Side-chain changes in a minibinder against an abasic site processing protein

The surface covered by the binder, on the abasic site processing protein from Oscillospiraceae, comprised an exposed strand, a neighbouring hydrophobic patch, several basic residues and the amino terminus. All structures and binding effects described here were inferred by computation, not observed.

Target sequence: MCGRYQFTAEQCEEIRQIAEAIQRRYGAGAWMPGEIRPSNHAPVLLDGAGGPVPKLMKWGYQLPGTLVINARAETAAEKPLFRDSVRSRRCLIPSTGFYEWDGQKRKYLFTLPREGALYMAGLYDRRGSEECYCILTTAPNASMRPIHDRMPLILTGEQRQRWLADADAATEILTVAPPELTRASAEAQISLW

Starting binder sequence: GAEERERRIRERIRQVRRRLREKGNYRVYEENSEDEEERTIIIDADEFEEELDELYYLGELLQ

In silico complex, binder last:
Amino acid sequence: MCGRYQFTAEQCEEIRQIAEAIQRRYGAGAWMPGEIRPSNHAPVLLDGAGGPVPKLMKWGYQLPGTLVINARAETAAEKPLFRDSVRSRRCLIPSTGFYEWDGQKRKYLFTLPREGALYMAGLYDRRGSEECYCILTTAPNASMRPIHDRMPLILTGEQRQRWLADADAATEILTVAPPELTRASAEAQISLW
Amino acid sequence: GAEERERRIRERIRQVRRRLREKGNYRVYEENSEDEEERTIIIDADEFEEELDELYYLGELLQ
């Protein structure tokens, strides 16, 4: 289950610009960059007439006593919880990479080989008093399979704009294989205190 | 009435959430709460298809 990703503005100009847009809109201190965890507020990109629009949303679709943080690309278009979001409430989740653990609980950071930013396909909704998002997942490719049996649906090139703007293209994009990734050890330090 | 119906829906929600905890593939979102039934469960949607469909419908009934 993909449940953590990285948003470090200092490492990527594109990500820095998103963080600055969020700060202008919501003020300093509205969210915490770095490692993003479920229930945190973080930037997402929505479709807009002048290009993608950054918004701050909470990670997780709220159900009674339950926060749903991922949706399987294979079934999202049909499931009651997600199908309306697939049709009309798609977003991109900008990051500098995402974390995953192998079967021996070793932590890795996954990134694109030649890009500082990594964009995951997402869905959003308004449930209760605030907007929330979840991250689409898909079957692992060769770069991910040794580590975990799922990976984020990562979009590149024109897939990003098509995902945001075109509901018919979006159903097609749900089946696209993600790009091969680079991984690096990101071991959590064992704290004695 | 409405209060009794809501109570039954919430009891059903607790039953479904208990099944999620028993399956063991979830995380607990910790608030400063001593009651495990009040803690939010973080899950992958498709590993718990029946439970999520049920929670979705129960949530709709509370609105």

The 63-residue binder paired its strand with the target backbone from Gly65 to Ile69. Its first helix lay against target Pro64 and Gly65, its second covered target Leu63, Val68, Pro80 and Leu81, and the loop after its strand approached target Asn70 and Arg72. Each round was built on, and compared with, the best design so far, called the template.

Round 1. The binder was modified through I43Q, and its predicted affinity held roughly steady. Binder Ile43 had rested against target Thr66 and Val68 and paired with the backbone of Leu67 and Ile69; glutamine instead hydrogen-bonded to the backbone of target Met1. The contacts did not explain why this cost so little. The template was unchanged.

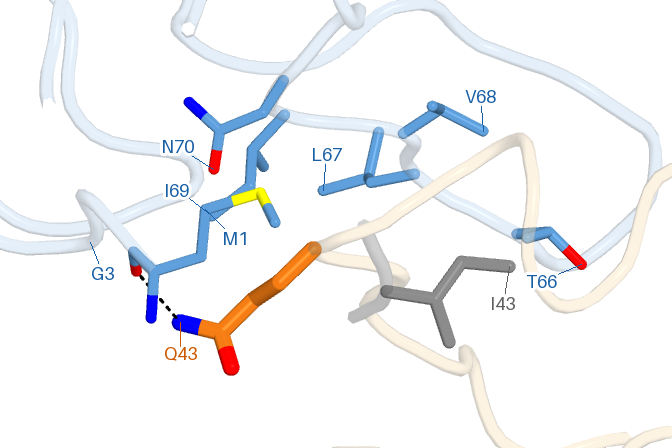
I43Q, with the old side chain gray, the new one orange, and target residues, including Met1, Thr66 and Val68, blue. The close-ups each come from a single predicted structure, whose polar contacts are dashed; the discussion ignores those that don't recur across predictions.

Round 2. In the calculations, L52I seemed to help binding greatly. Leucine had touched target Val68, whereas isoleucine reached both Val68 and Leu81, and binder Ala45 and Glu49 gained packing against target Ala71 and Arg72, respectively. Branching closer to the backbone probably fitted this hydrophobic patch better. The variant became the template.

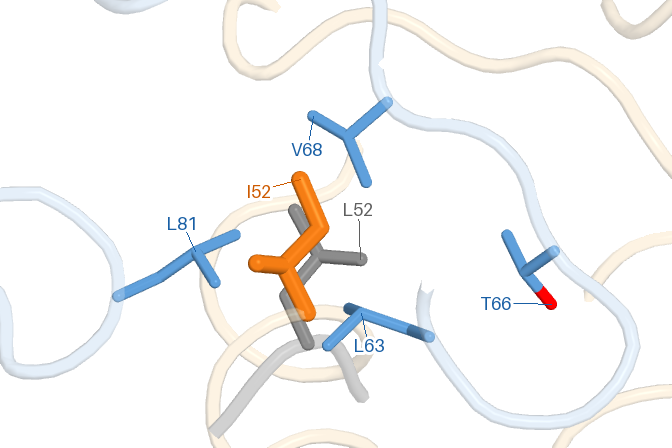
L52I beside target Leu63, Thr66, Val68 and Leu81.

Round 3. Predicted affinity for the T40G/D44H/L55A variant went down sharply. Binder His44 added a hydrogen bond to target Asn70, but Gly40 gave up target Thr66, and Ala55 lost leucine's packing against target Leu63 and Thr66. Trimming both side chains plausibly outweighed the gain, although their effects were not separated. The template stood.

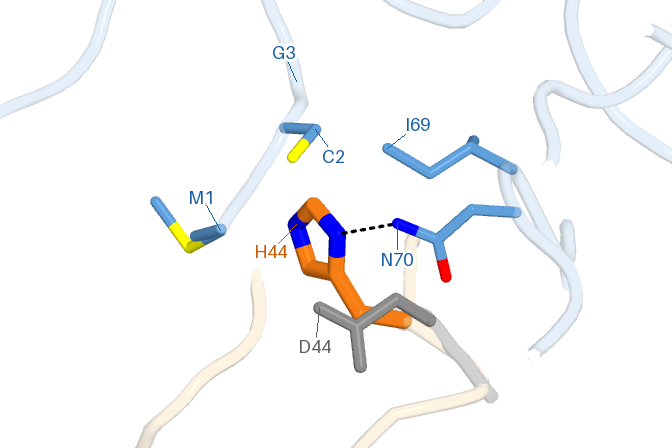
D44H near target Met1, Ile69 and Asn70.

Round 4. The Y29L substitution enhanced computed affinity for the target. Tyrosine had lain against target Pro38 and Ser39; leucine kept only Ser39, while binder Ile41 gained contact with target Thr66. The smaller residue may have let the strands settle together, though the contacts gave no firm explanation. The change was carried forward.

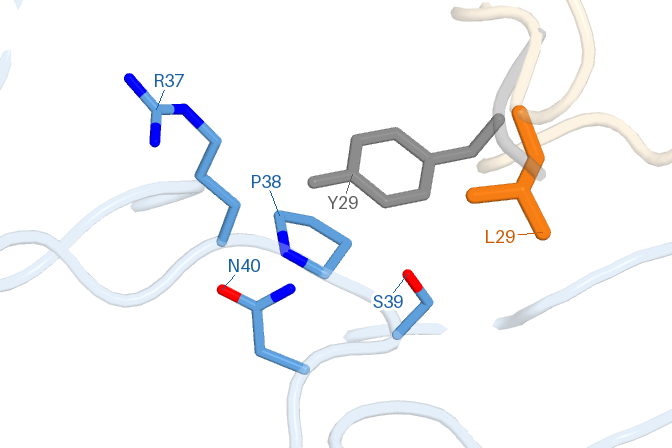
Y29L beside target Pro38 and Ser39.

Round 5. The binder was altered through I13Y/T40L/I42S, and its modelled affinity fell. Binder Tyr13 and Leu40 kept their predecessors' contacts, but Ser42 only grazed target Pro38, Leu67 and Ile69, which isoleucine had covered. Binder Arg17 also lost its hold on target Gly65. A small polar residue over a nonpolar surface was a likely, unproven cause. The changes were dropped.

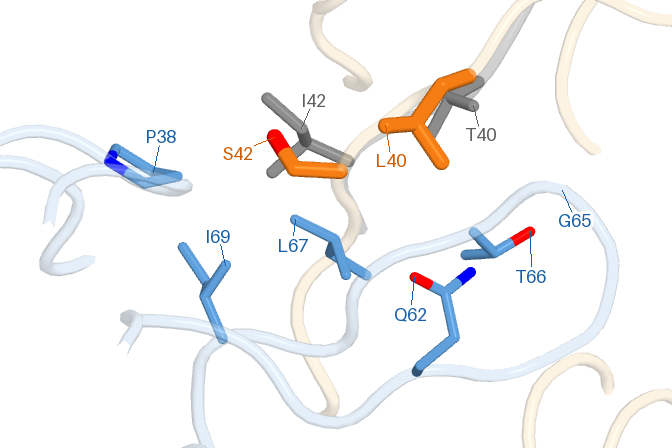
T40L/I42S with target Pro38, Thr66, Leu67 and Ile69.

Round 6. As modelled, D46Q seemed about neutral for binding. Aspartate had formed salt bridges with target Arg72 and Arg150 and a hydrogen bond to Thr137; glutamine retained only packing against Arg150. Those ion pairs may have done little more than repay the cost of shedding water. The template kept Asp46.

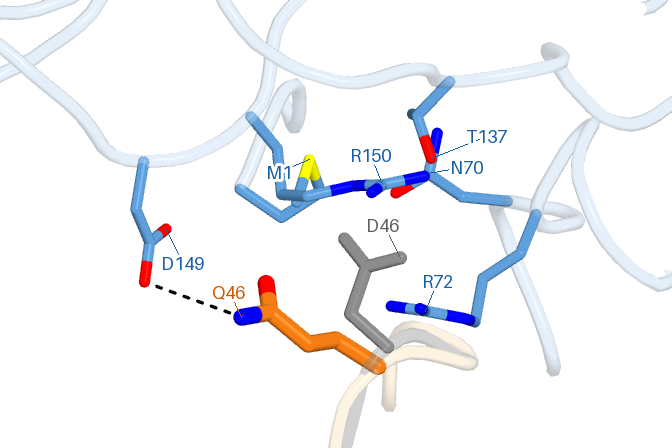
D46Q among target Arg72, Thr137 and Arg150.

Round 7. Predicted affinity for the A45K variant went down. Alanine had sat against target Ala71, with its backbone hydrogen-bonded to target Asn70. Lysine lost both contacts and merely brushed target Met1, suggesting that a long, positive side chain was poorly accommodated beside this basic region. Alanine was retained.

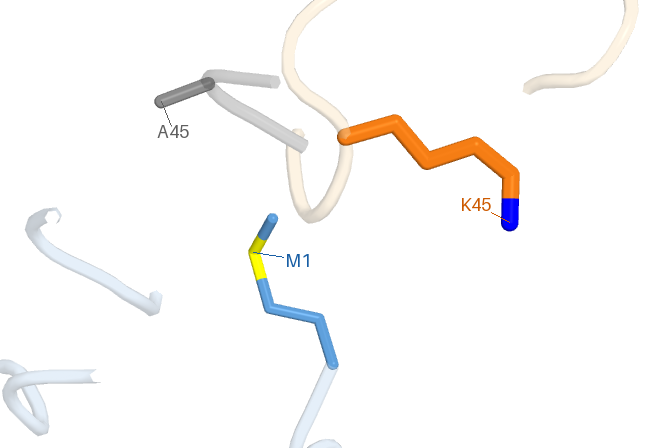
A45K near target Met1, with the old binder laid onto the new pose.

Round 8. The R17I/I42H/Y56L substitutions greatly reduced predicted affinity. Binder Ile17 lacked arginine's hydrogen bond to the backbone of target Gly65, His42 lost target Ile69, and Leu56 no longer reached target Arg127, whose salt bridge with binder Glu60 also vanished. With losses so dispersed, no single change could be blamed. None was kept.

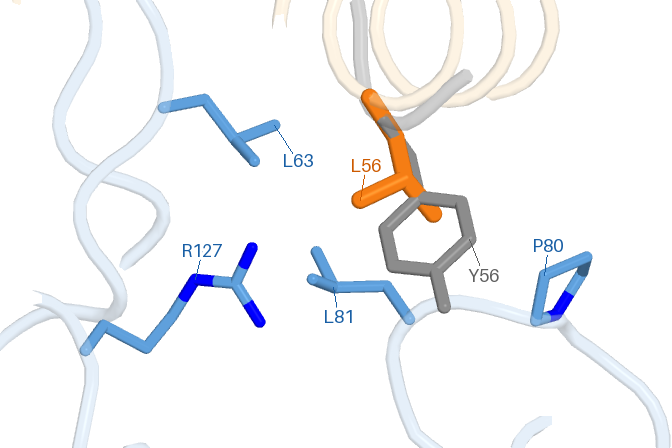
Y56L with target Leu63, Pro80, Leu81 and Arg127.

Round 9. The binder was modified through D44S, and its computed affinity rose. Serine preserved aspartate's packing against target Met1 and Asn70 and added a hydrogen bond to Asn70. Nearby, binder Asp46 and Glu49 settled against target Thr137 and Thr75, respectively. A small, neutral hydroxyl group apparently suited this site better than a carboxylate. The variant became the template.

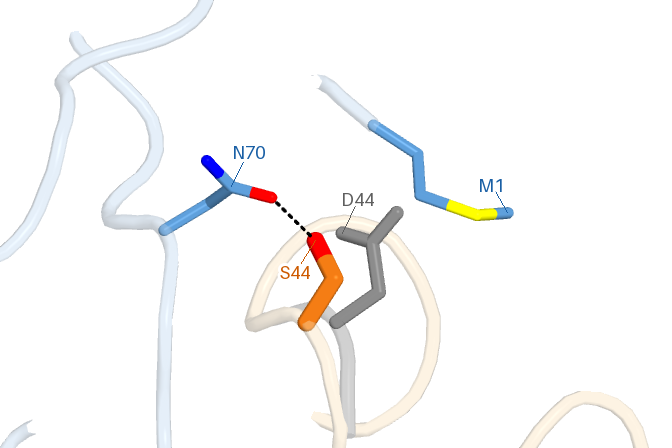
D44S beside target Met1 and Asn70.

Round 10. By prediction, I52W seemed to hurt binding. Tryptophan kept target Leu81 and reached Lys79 and Phe82, but abandoned Val68, while binder Ala45 lost target Ala71. The bulky ring probably could not occupy isoleucine's niche and disturbed the packing around it. Ile52 stayed in the template.

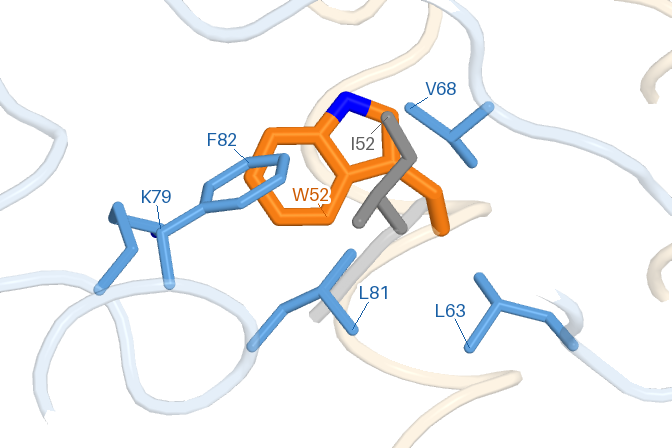
I52W among target Val68, Lys79, Leu81 and Phe82.

Round 11. Predicted affinity for the R27V/A45Q/E49H variant dropped steeply. Binder Val27 removed a positive charge near target Arg4 but made no lasting contact, and Gln45 added hydrogen bonds to target Thr75 and the Arg72 backbone. Binder His49, however, lacked glutamate's salt bridge to Arg72 and hydrogen bond to Thr75. That loss, or crowding by glutamine, may have dominated. The template was unchanged.

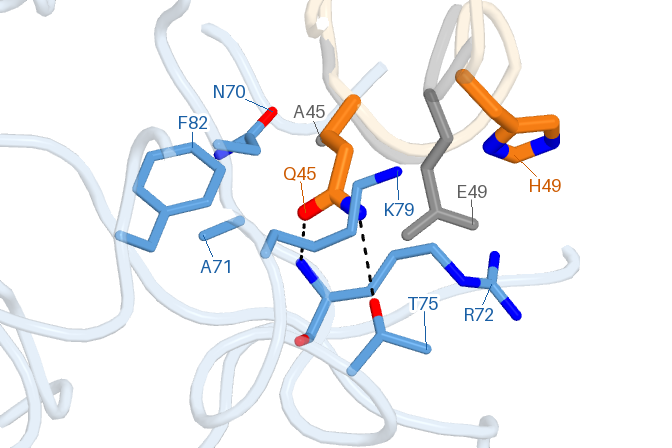
A45Q/E49H near target Ala71, Arg72, Thr75 and Phe82.

Round 12. The R17M/L20I/I41L substitutions enhanced modelled affinity. Binder Met17 exchanged arginine's hydrogen bond to target Gly65 for packing that extended to Thr66. Binder Ile20, like leucine before it, scarcely met Thr66, and Leu41 lost that contact while preserving backbone pairing with target Gly65 and Leu67. The benefit could not be assigned to one change, and all three entered the template.

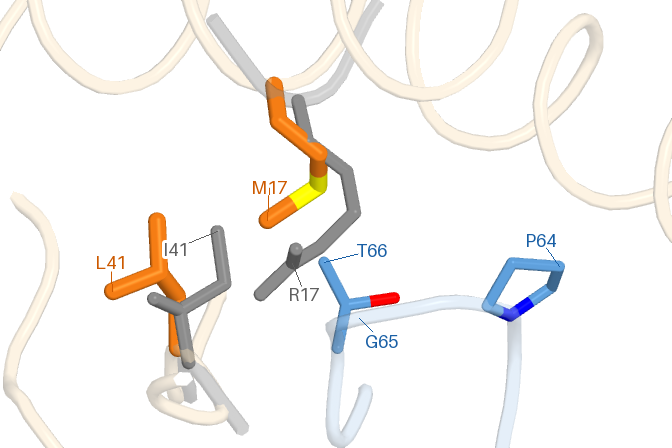
R17M/I41L beside target Pro64, Gly65 and Thr66.

Round 13. The binder was altered through T40I, and its expected affinity stayed about level. Isoleucine kept threonine's contact with target Thr66 and added Gly65, but the extra packing apparently counted for little. The template retained Thr40.

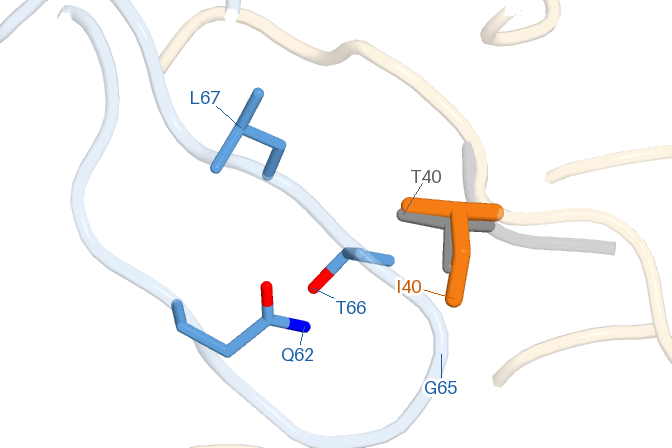
T40I alongside target Gly65, Thr66 and Leu67.

Round 14. In the calculations, I43F/S44Q/Y56L seemed to hurt binding severely. Binder Phe43 lost target Val68 and the backbone pairing with Leu67 and Ile69, while binder Gln44 and Ala45 both lost their hydrogen bonds to target Asn70. Binder Leu56 kept tyrosine's partners. The larger residues may have pried the strand and loop away, though neither was tested alone. The variant was set aside.

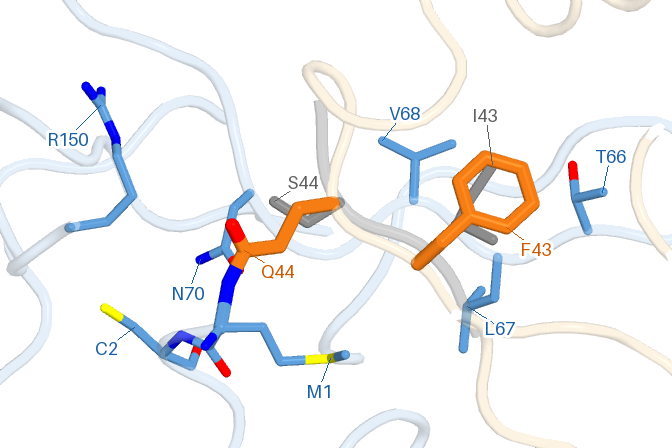
I43F/S44Q with target Met1, Thr66, Val68 and Asn70.

Round 15. Predicted affinity for the L41P/I52R/Y57K variant fell far below the template's. Binder Pro41, which has no amide hydrogen, lost the backbone bond to target Gly65. Binder Arg52 still touched target Val68 and Leu81 but brought positive charge near Lys79, and binder Lys57 lost tyrosine's contact with target Pro80. Each change could have contributed, and none was adopted.

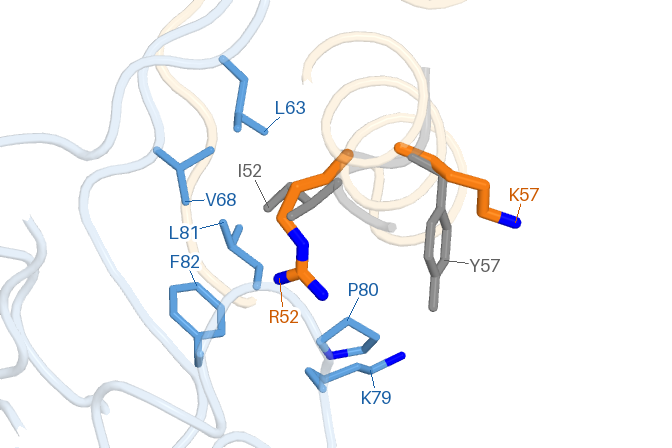
I52R/Y57K near target Val68, Lys79, Pro80 and Leu81.

The best design was the template from round 12, which carried R17M/L20I/Y29L/I41L/D44S/L52I. It was predicted to bind far better than the starting binder, and its interface was modelled with confidence.

Final binder sequence: GAEERERRIRERIRQVMRRIREKGNYRVLEENSEDEEERTLIISADEFEEEIDELYYLGELLQ

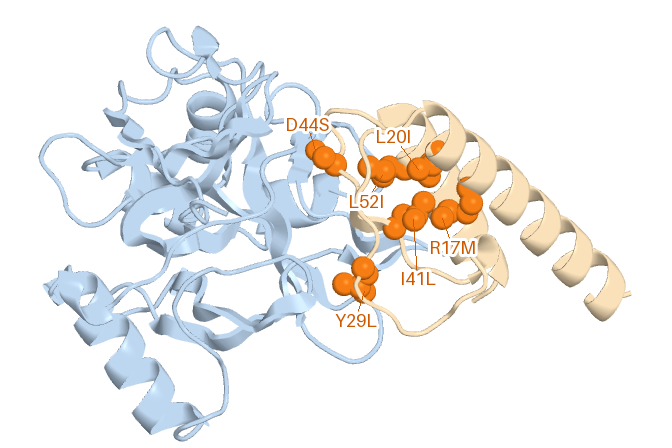
The final complex, with the target pale blue, the binder pale orange and side chains differing from the start as orange spheres.

The predictions favored a binder whose positions 41, 43 and 45 followed the target backbone from Gly65 to Asn70, flanked by nonpolar packing. Single changes supported isoleucine at binder position 52, spanning target Val68 and Leu81; a small hydrogen-bonding serine at 44; alanine over lysine at 45; and leucine over tyrosine at 29. Less directly, combined changes favored binder Met17, Ile20 and Leu41 as a set, hydrophobic Ile42 and Leu55, aromatic Tyr56 and Tyr57, and an acidic Glu49 facing target Arg72. Isoleucine at binder position 40 and glutamine at 43 or 46 were tolerated without clear gain. The predictions disfavored tryptophan at 52 and, in combinations, positive charge there, proline in the strand, polar residues at 42, truncation at 40 and 55, and added bulk at 43 and 44.